Designing a minibinder against FlgB

The target is the bacterial flagellar biosynthesis protein FlgB: MDFGLVNPAVRIALDGLMMRQEAIANNVANLSTPNYTATNIEFEGALSAALDMPGSGSATTQSFVSVIASEAPRTQDGNNVSLEEQTLLGTETNLRLELALRAAEGRFTAMKNVLGGS

The starting design is a 68-residue minibinder: SNEELVEFLIEVAKKVKKKKTWSEAQEVADELKDKFLEENGIDDPDEIDSVELLVMLVLIVVGPLKNN

Modelled complex:
Amino acid sequence: MDFGLVNPAVRIALDGLMMRQEAIANNVANLSTPNYTATNIEFEGALSAALDMPGSGSATTQSFVSVIASEAPRTQDGNNVSLEEQTLLGTETNLRLELALRAAEGRFTAMKNVLGGS
Amino acid sequence: SNEELVEFLIEVAKKVKKKKTWSEAQEVADELKDKFLEENGIDDPDEIDSVELLVMLVLIVVGPLKNN
Repeated sequence: MDFGLVNPAVRIALDGLMMRQEAIANNVANLSTPNYTATNIEFEGALSAALDMPGSGSATTQSFVSVIASEAPRTQDGNNVSLEEQTLLGTETNLRLELALRAAEGRFTAMKNVLGGS
Repeated sequence: SNEELVEFLIEVAKKVKKKKTWSEAQEVADELKDKFLEENGIDDPDEIDSVELLVMLVLIVVGPLKNN
């Protein structure tokens, strides 16, 4: 069985979470920008694409990150950034990043730090 | 095979993302893990540990953090 994927999977998880942090920061920075549409980051494509590496031939399944326009309700300015929503997402993303870093150091330690245990 | 492992991890991600609690997501992830290990004849402890780490990473990235 090929387990050389463990290190790439950790790097993809960390990169994807950091990209999500950046998207959240950009959304918050544009809280008052007219007609701004918040962006979300999805990881299913990122995990698949990075594990399959560029050059394997499937661009659709190999997208590193899916940037998705938010469908959140818009204000009078046409802006759909919710500070409350972005703050919750930011807190969640920070927690996931911390858990992923702990998993990379040693999987048993990261599992013990998960909120529900493991 | 690498492609089978990647497709398995994508399936885990899709299934755990639909769950509302960490416990439910972990349960489905464990079921998929056990099925994957059995279907591929994986019984080496080091290989099992590697699959478990990969599944845990997926659960961490996309799973619910709610604990009920």

The binder's third helix lies along a largely nonpolar site that includes target Phe3, Val6, Val10, Ala13, Phe43 and Leu47. Its first helix reaches target Ser48 and Leu51, and its final loop meets target Glu92, Leu95 and Arg96. All structures and binding effects here are computed predictions, with no experiment behind them.

Each design is compared with the parent sequence, the best one so far. Substituted positions always belong to the binder, and the residues they contact to the target.

Design 1. With P64V/L65E, predicted affinity falls. In the final loop, Pro64 only grazes target Arg96, while Leu65 rests against Glu92, Leu95 and Arg96. The variant cannot be placed reliably. A charge near Glu92 or a looser loop without proline could be responsible.

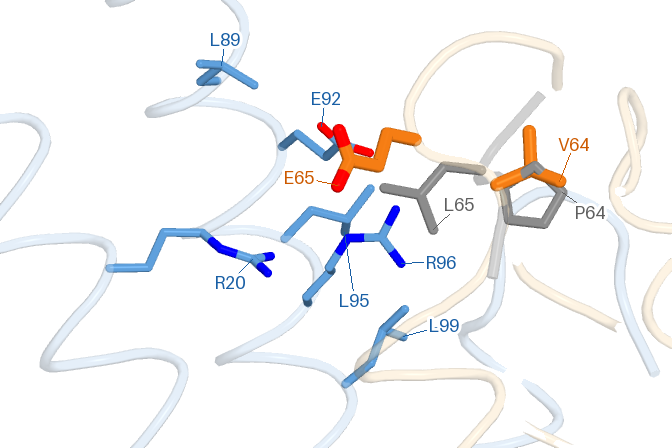
P64V/L65E laid onto the earlier pose near target Glu92, Leu95 and Arg96, with old side chains gray, new ones orange and target residues blue. Dashes in these pictures mark polar contacts in a single prediction; only those that persist from model to model count as bonds in the text.

Design 2. E47D/V62F raises predicted affinity and becomes the parent sequence. Both positions are in the third helix. Asp47 keeps the contact Glu47 had with target Phe3. Val62 only skims Phe43 and Arg96, whereas Phe62 settles against Glu44 and Leu47. The ring plausibly covers surface that valine cannot reach, although the substitutions are not tested separately.

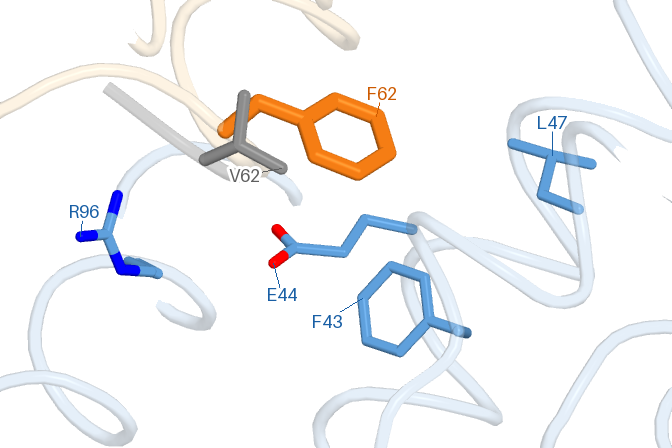
V62F with target Phe43, Glu44, Leu47 and Arg96.

Design 3. E52F/L65E lowers predicted affinity. Glu52, in the third helix, has only a faint contact with target Phe108, and Leu65 lies on the patch around Leu95. No dependable pose emerges to show whether the two rings meet. Sharing L65E with design 1 makes that substitution a suspect, without proving it.

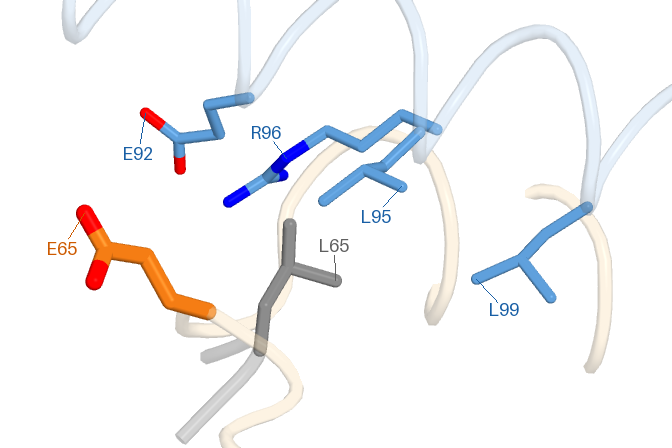
L65E with target Glu92, Leu95, Arg96 and Leu99.

Design 4. Predicted affinity falls with L54W. Leu54 sits midway along the third helix against target Val6, and the tryptophan version has no well-defined binding position. An indole is probably too bulky for this meeting of aliphatic side chains.

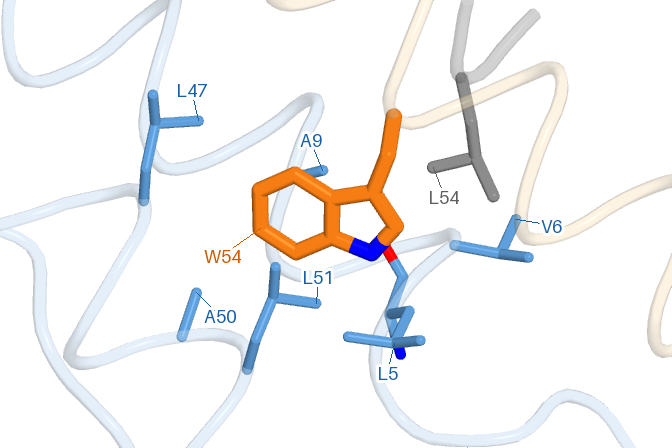
L54W with target Leu5, Val6, Ala9 and Leu51.

Design 5. D47E/L54F brings a large fall in predicted affinity. It restores the original glutamate where Asp47 meets target Phe3 and puts a ring where Leu54 meets Val6. The resulting pose is uncertain. Crowding at position 54 would agree with design 4, but the reversion may contribute.

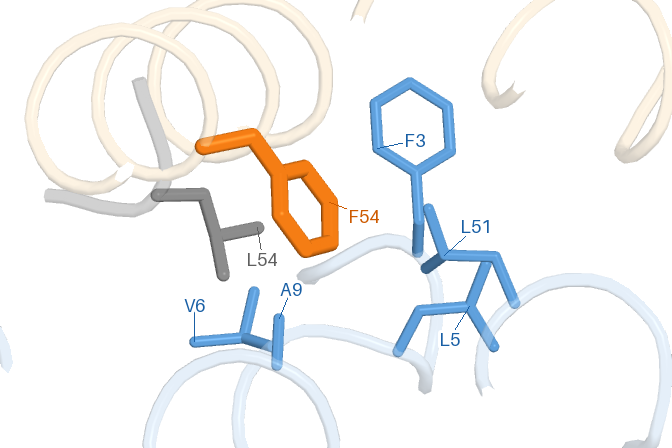
L54F with target Phe3, Leu5, Val6 and Ala9.

Design 6. After L57A, predicted affinity falls sharply. From the third helix, Leu57 touches both target Val10 and Ala100, which are far apart in sequence. With alanine, the complex is no longer modelled convincingly. A lone methyl group likely leaves a gap between these nonpolar surfaces.

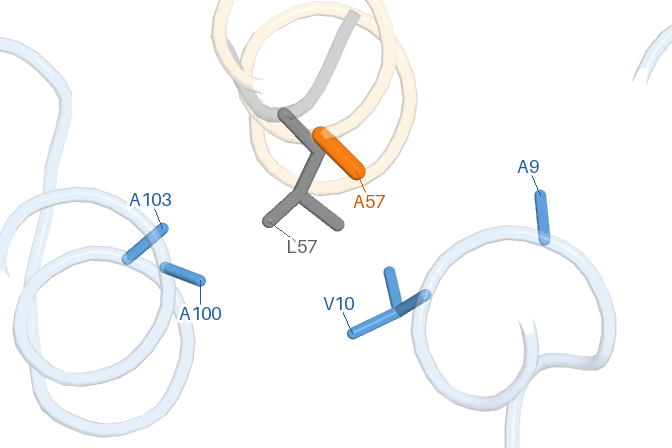
L57A with target Ala9, Val10, Ala100 and Ala103.

Design 7. L65W makes predicted affinity fall. Leu65 fits against target Glu92, Leu95 and Arg96, but Trp65 yields no trustworthy arrangement. Since both are hydrophobic, this loop position seems to depend on size or shape as well.

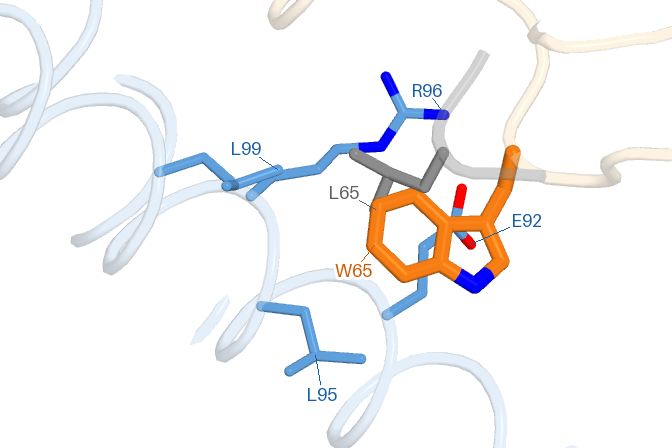
L65W with target Glu92, Leu95, Arg96 and Leu99.

Design 8. For V6L/L65F, predicted affinity falls. Binder Val6, in the first helix, contacts target Leu51, while Leu65 covers the Leu95 patch. Both side chains grow, and the binder's placement becomes doubtful. A poorly fitting ring at 65 would echo design 7, though V6L cannot be cleared.

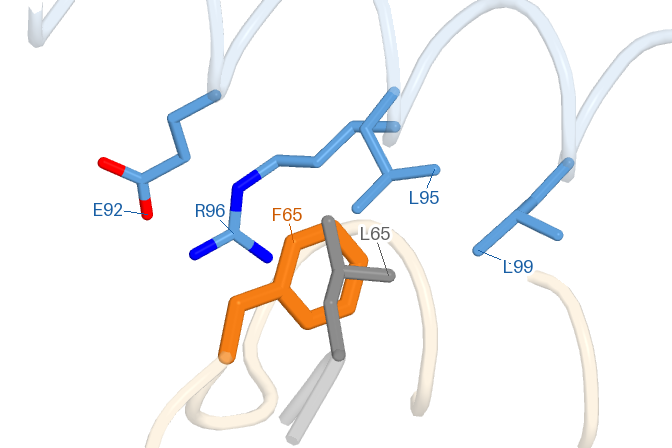
L65F with target Glu92, Leu95, Arg96 and Leu99.

Design 9. Predicted affinity falls steeply with F36L/L57N. Phe36, in the second helix, lies against target Met1, and Leu57 spans Val10 and Ala100. There is no reliable pose for the variant. Asparagine would bring a polar amide into nonpolar surroundings, which fits the need for leucine suggested by design 6, but losing the ring at 36 may also matter.

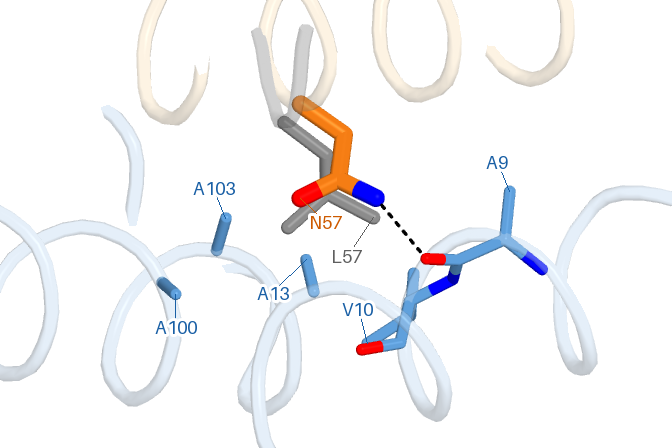
L57N with target Ala9, Val10, Ala13, Ala100 and Ala103.

Design 10. With V61L, predicted affinity rises, and the substitution is carried forward. Near the end of the third helix, the parent sequence's Val61 contacts target Phe43. Leu61 keeps that partner and also reaches Ala13 and Leu17. Its extra length appears to fill a hydrophobic recess more completely.

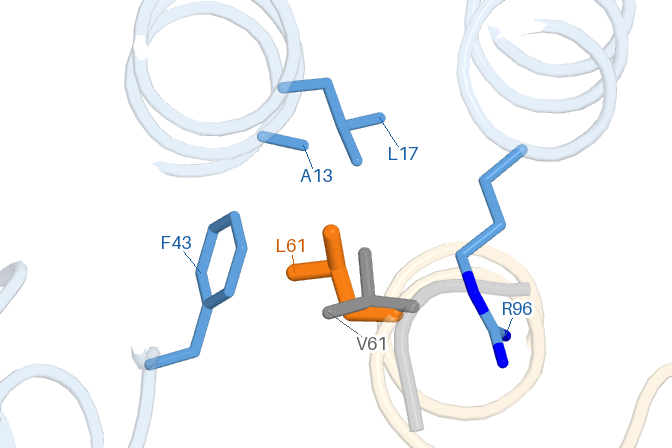
V61L with target Ala13, Leu17, Phe43 and Arg96.

Design 11. Predicted affinity falls with L65D. Asp65 forms a salt bridge with target Arg96, but gives up leucine's contact with Leu95 and sits close to the negative Glu92. Elsewhere, binder Leu61 gains a hydrogen bond from its backbone to Arg96, and binder Lys66 meets Leu99. Repulsion and lost nonpolar contact apparently outweigh these additions.

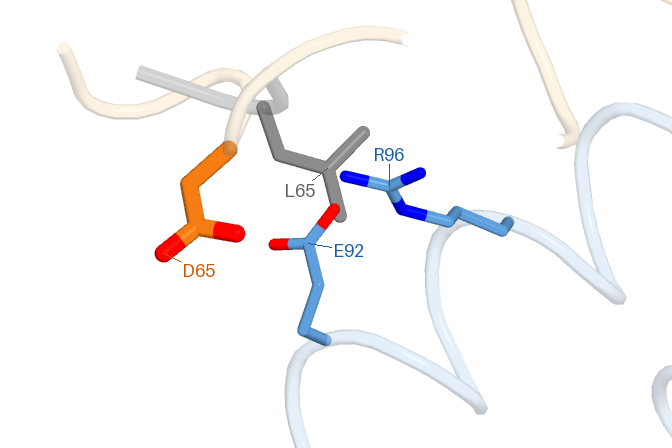
L65D with target Glu92 and Arg96, the old binder laid onto the new pose.

Design 12. I10D gives a rise in predicted affinity and joins the parent sequence. In the first helix, Ile10 lies against target Leu47 and Leu51. Asp10 instead hydrogen-bonds to Ser48 and the backbone of Ala46, so this edge of the site seems to suit a short hydrogen-bond acceptor. Around it, binder Val6, Ala13 and Leu61 gain contacts with target Ser48, Ala46 and Leu47, respectively. The gain comes despite binder Lys17 losing its salt bridge to Glu44 and binder Phe62 leaving Leu47.

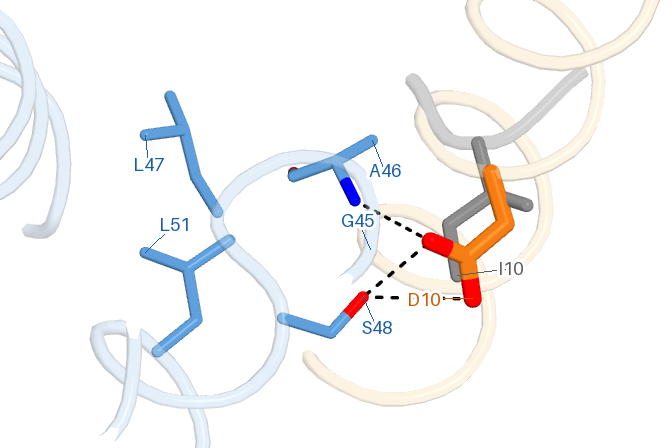
I10D with target Gly45, Ala46, Leu47, Ser48 and Leu51.

Design 13. F62V/G63Y causes a large fall in predicted affinity. Phe62 by now covers target Phe43, Gly45, Ala46 and Phe64, whereas Val62 holds no lasting contact. Tyr63 retains the backbone hydrogen bond of Gly63 to Arg96, but the loop's contacts shift: binder Leu65 trades Leu95 for Arg20 and Leu89, and binder Lys66 meets Glu85. Losing the ring is a likely cost, consistent with design 2, and replacing a flexible glycine may add to it.

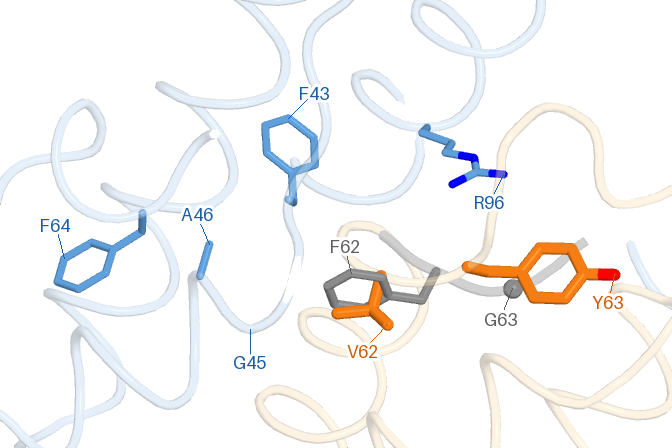
F62V/G63Y with target Phe43, Gly45, Ala46, Phe64 and Arg96.

Design 14. With L61F, predicted affinity falls markedly. Leu61 nestles among target Ala13, Leu17, Phe43 and Leu47, and the phenylalanine version cannot be positioned with confidence. The recess that favors leucine over valine probably has too little room for a rigid ring.

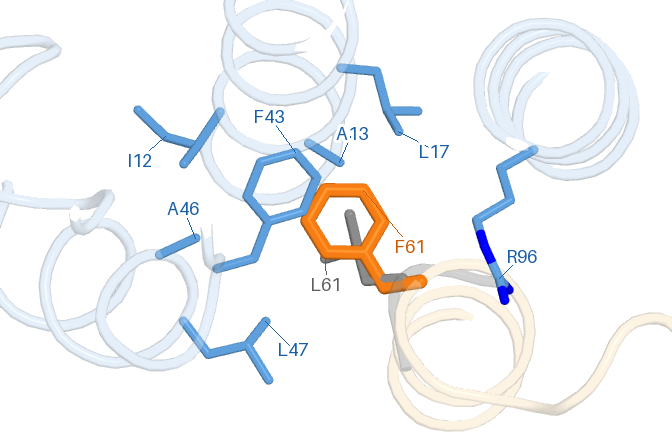
L61F with target Ala13, Leu17, Phe43 and Leu47.

Design 15. Predicted affinity rises with S23D/V55T, and both substitutions are kept. Neither position 23 in the second helix nor position 55 in the third touches the target consistently, before or after. Binder Leu5 gains target Leu51 and binder Leu57 gains Leu47, while binder Ala13 loses Ala46. These small shifts do not clearly explain the result.

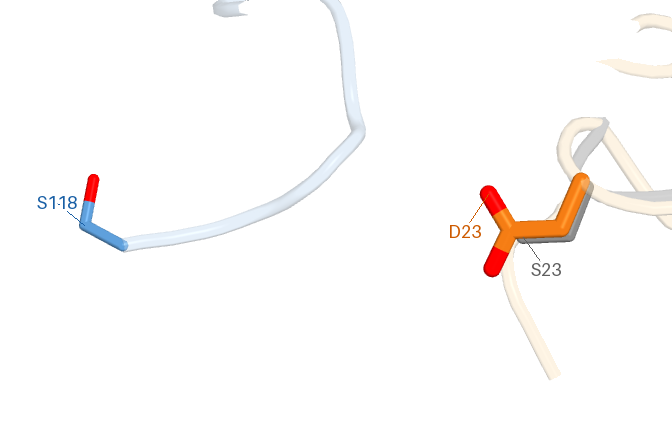
S23D with target Ser118.

Design 16. V6I/S50D lowers predicted affinity. Binder Val6 touches target Ser48 and Leu51, but Ile6 keeps only Ser48. In the third helix, Asp50 retains serine's contact with Phe3 and adds target Val6. Either the lost Leu51 contact or a charge against nonpolar side chains could account for the fall.

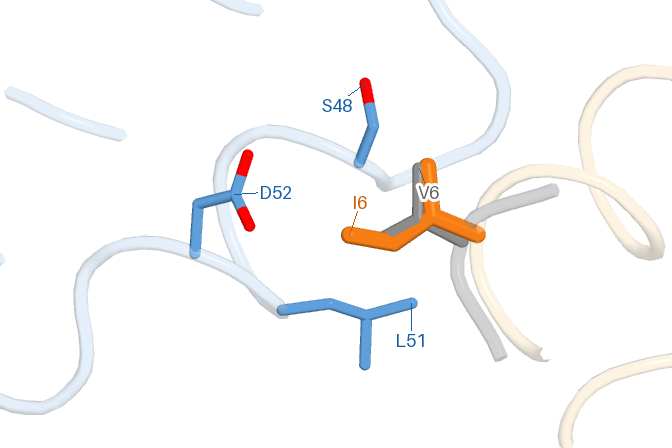
V6I with target Ser48, Leu51 and Asp52.

Design 17. Under L53I, predicted affinity falls. Leu53, in the third helix, links target Val6 with Ala103 and Phe108. Ile53 reaches only Val6, and a new contact between binder Glu4 and target Met1 does not compensate. The two side chains are isomers, so branching nearer the backbone probably costs the necessary reach.

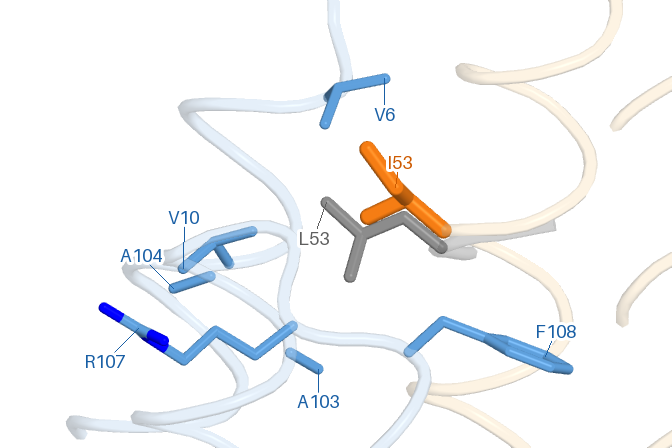
L53I with target Val6, Ala103 and Phe108.

Design 18. L9E/L61M produces a steep fall in predicted affinity. In the first helix, Glu9 keeps leucine's contact with target Leu51, adds Leu47 and hydrogen-bonds to Ser48. Met61 holds Ala13, Leu17 and Phe43 but loses Leu47 and Phe64. Binder Asp10 loses its backbone partner at Ala46, and binder Val58 also leaves that residue. Binder Lys17 regains its salt bridge, and binder Val6 and Leu54 pick up Asp52 and Leu51, respectively. Glu9 may disturb the neighboring Asp10, or methionine may fill the recess less well; the pair does not separate these explanations.

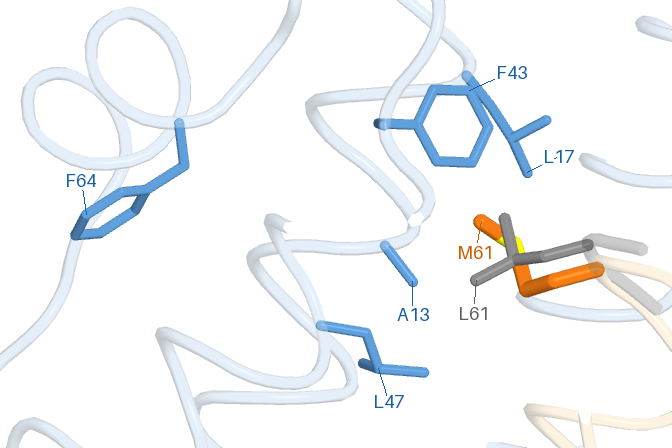
L61M with target Ala13, Leu17, Phe43, Leu47 and Phe64.

The best overall is design 15, which carries I10D/S23D/E47D/V55T/V61L/V62F. Its modelled interface is confident, and its predicted affinity is far above that of the start.

Its sequence is: SNEELVEFLDEVAKKVKKKKTWDEAQEVADELKDKFLEENGIDDPDDIDSVELLTMLVLILFGPLKNN

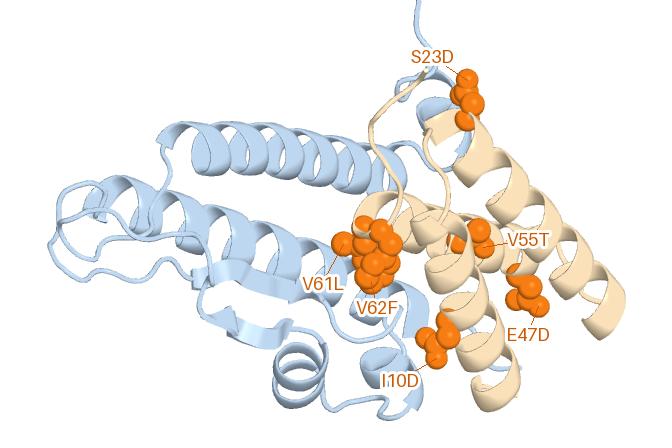
The final complex, with the target pale blue, the binder pale orange and side chains that differ from the start as orange spheres.

Against FlgB, the predictions favor a closely fitted hydrophobic third helix. Binder Leu53 reaches target Val6, Ala103 and Phe108, Leu54 meets target Val6, Leu57 lies on Val10 and Leu47, and Leu61 fills the recess around Ala13, Leu17 and Phe43. Phenylalanine at binder position 62, beside target Phe43 and Ala46, is also favored, though only paired substitutions support it.

At the edges, the predictions favor aspartate at binder position 10, hydrogen-bonding to target Ser48 and the Ala46 backbone, and leucine at 65 against target Leu95. The backbones of binder Ile60 and Gly63 hydrogen-bond to target Arg96. They argue against rings at binder positions 54, 61 and 65, small or polar side chains at 57, isoleucine at 53, and an acid at 65, where pairing with target Arg96 also means approaching Glu92.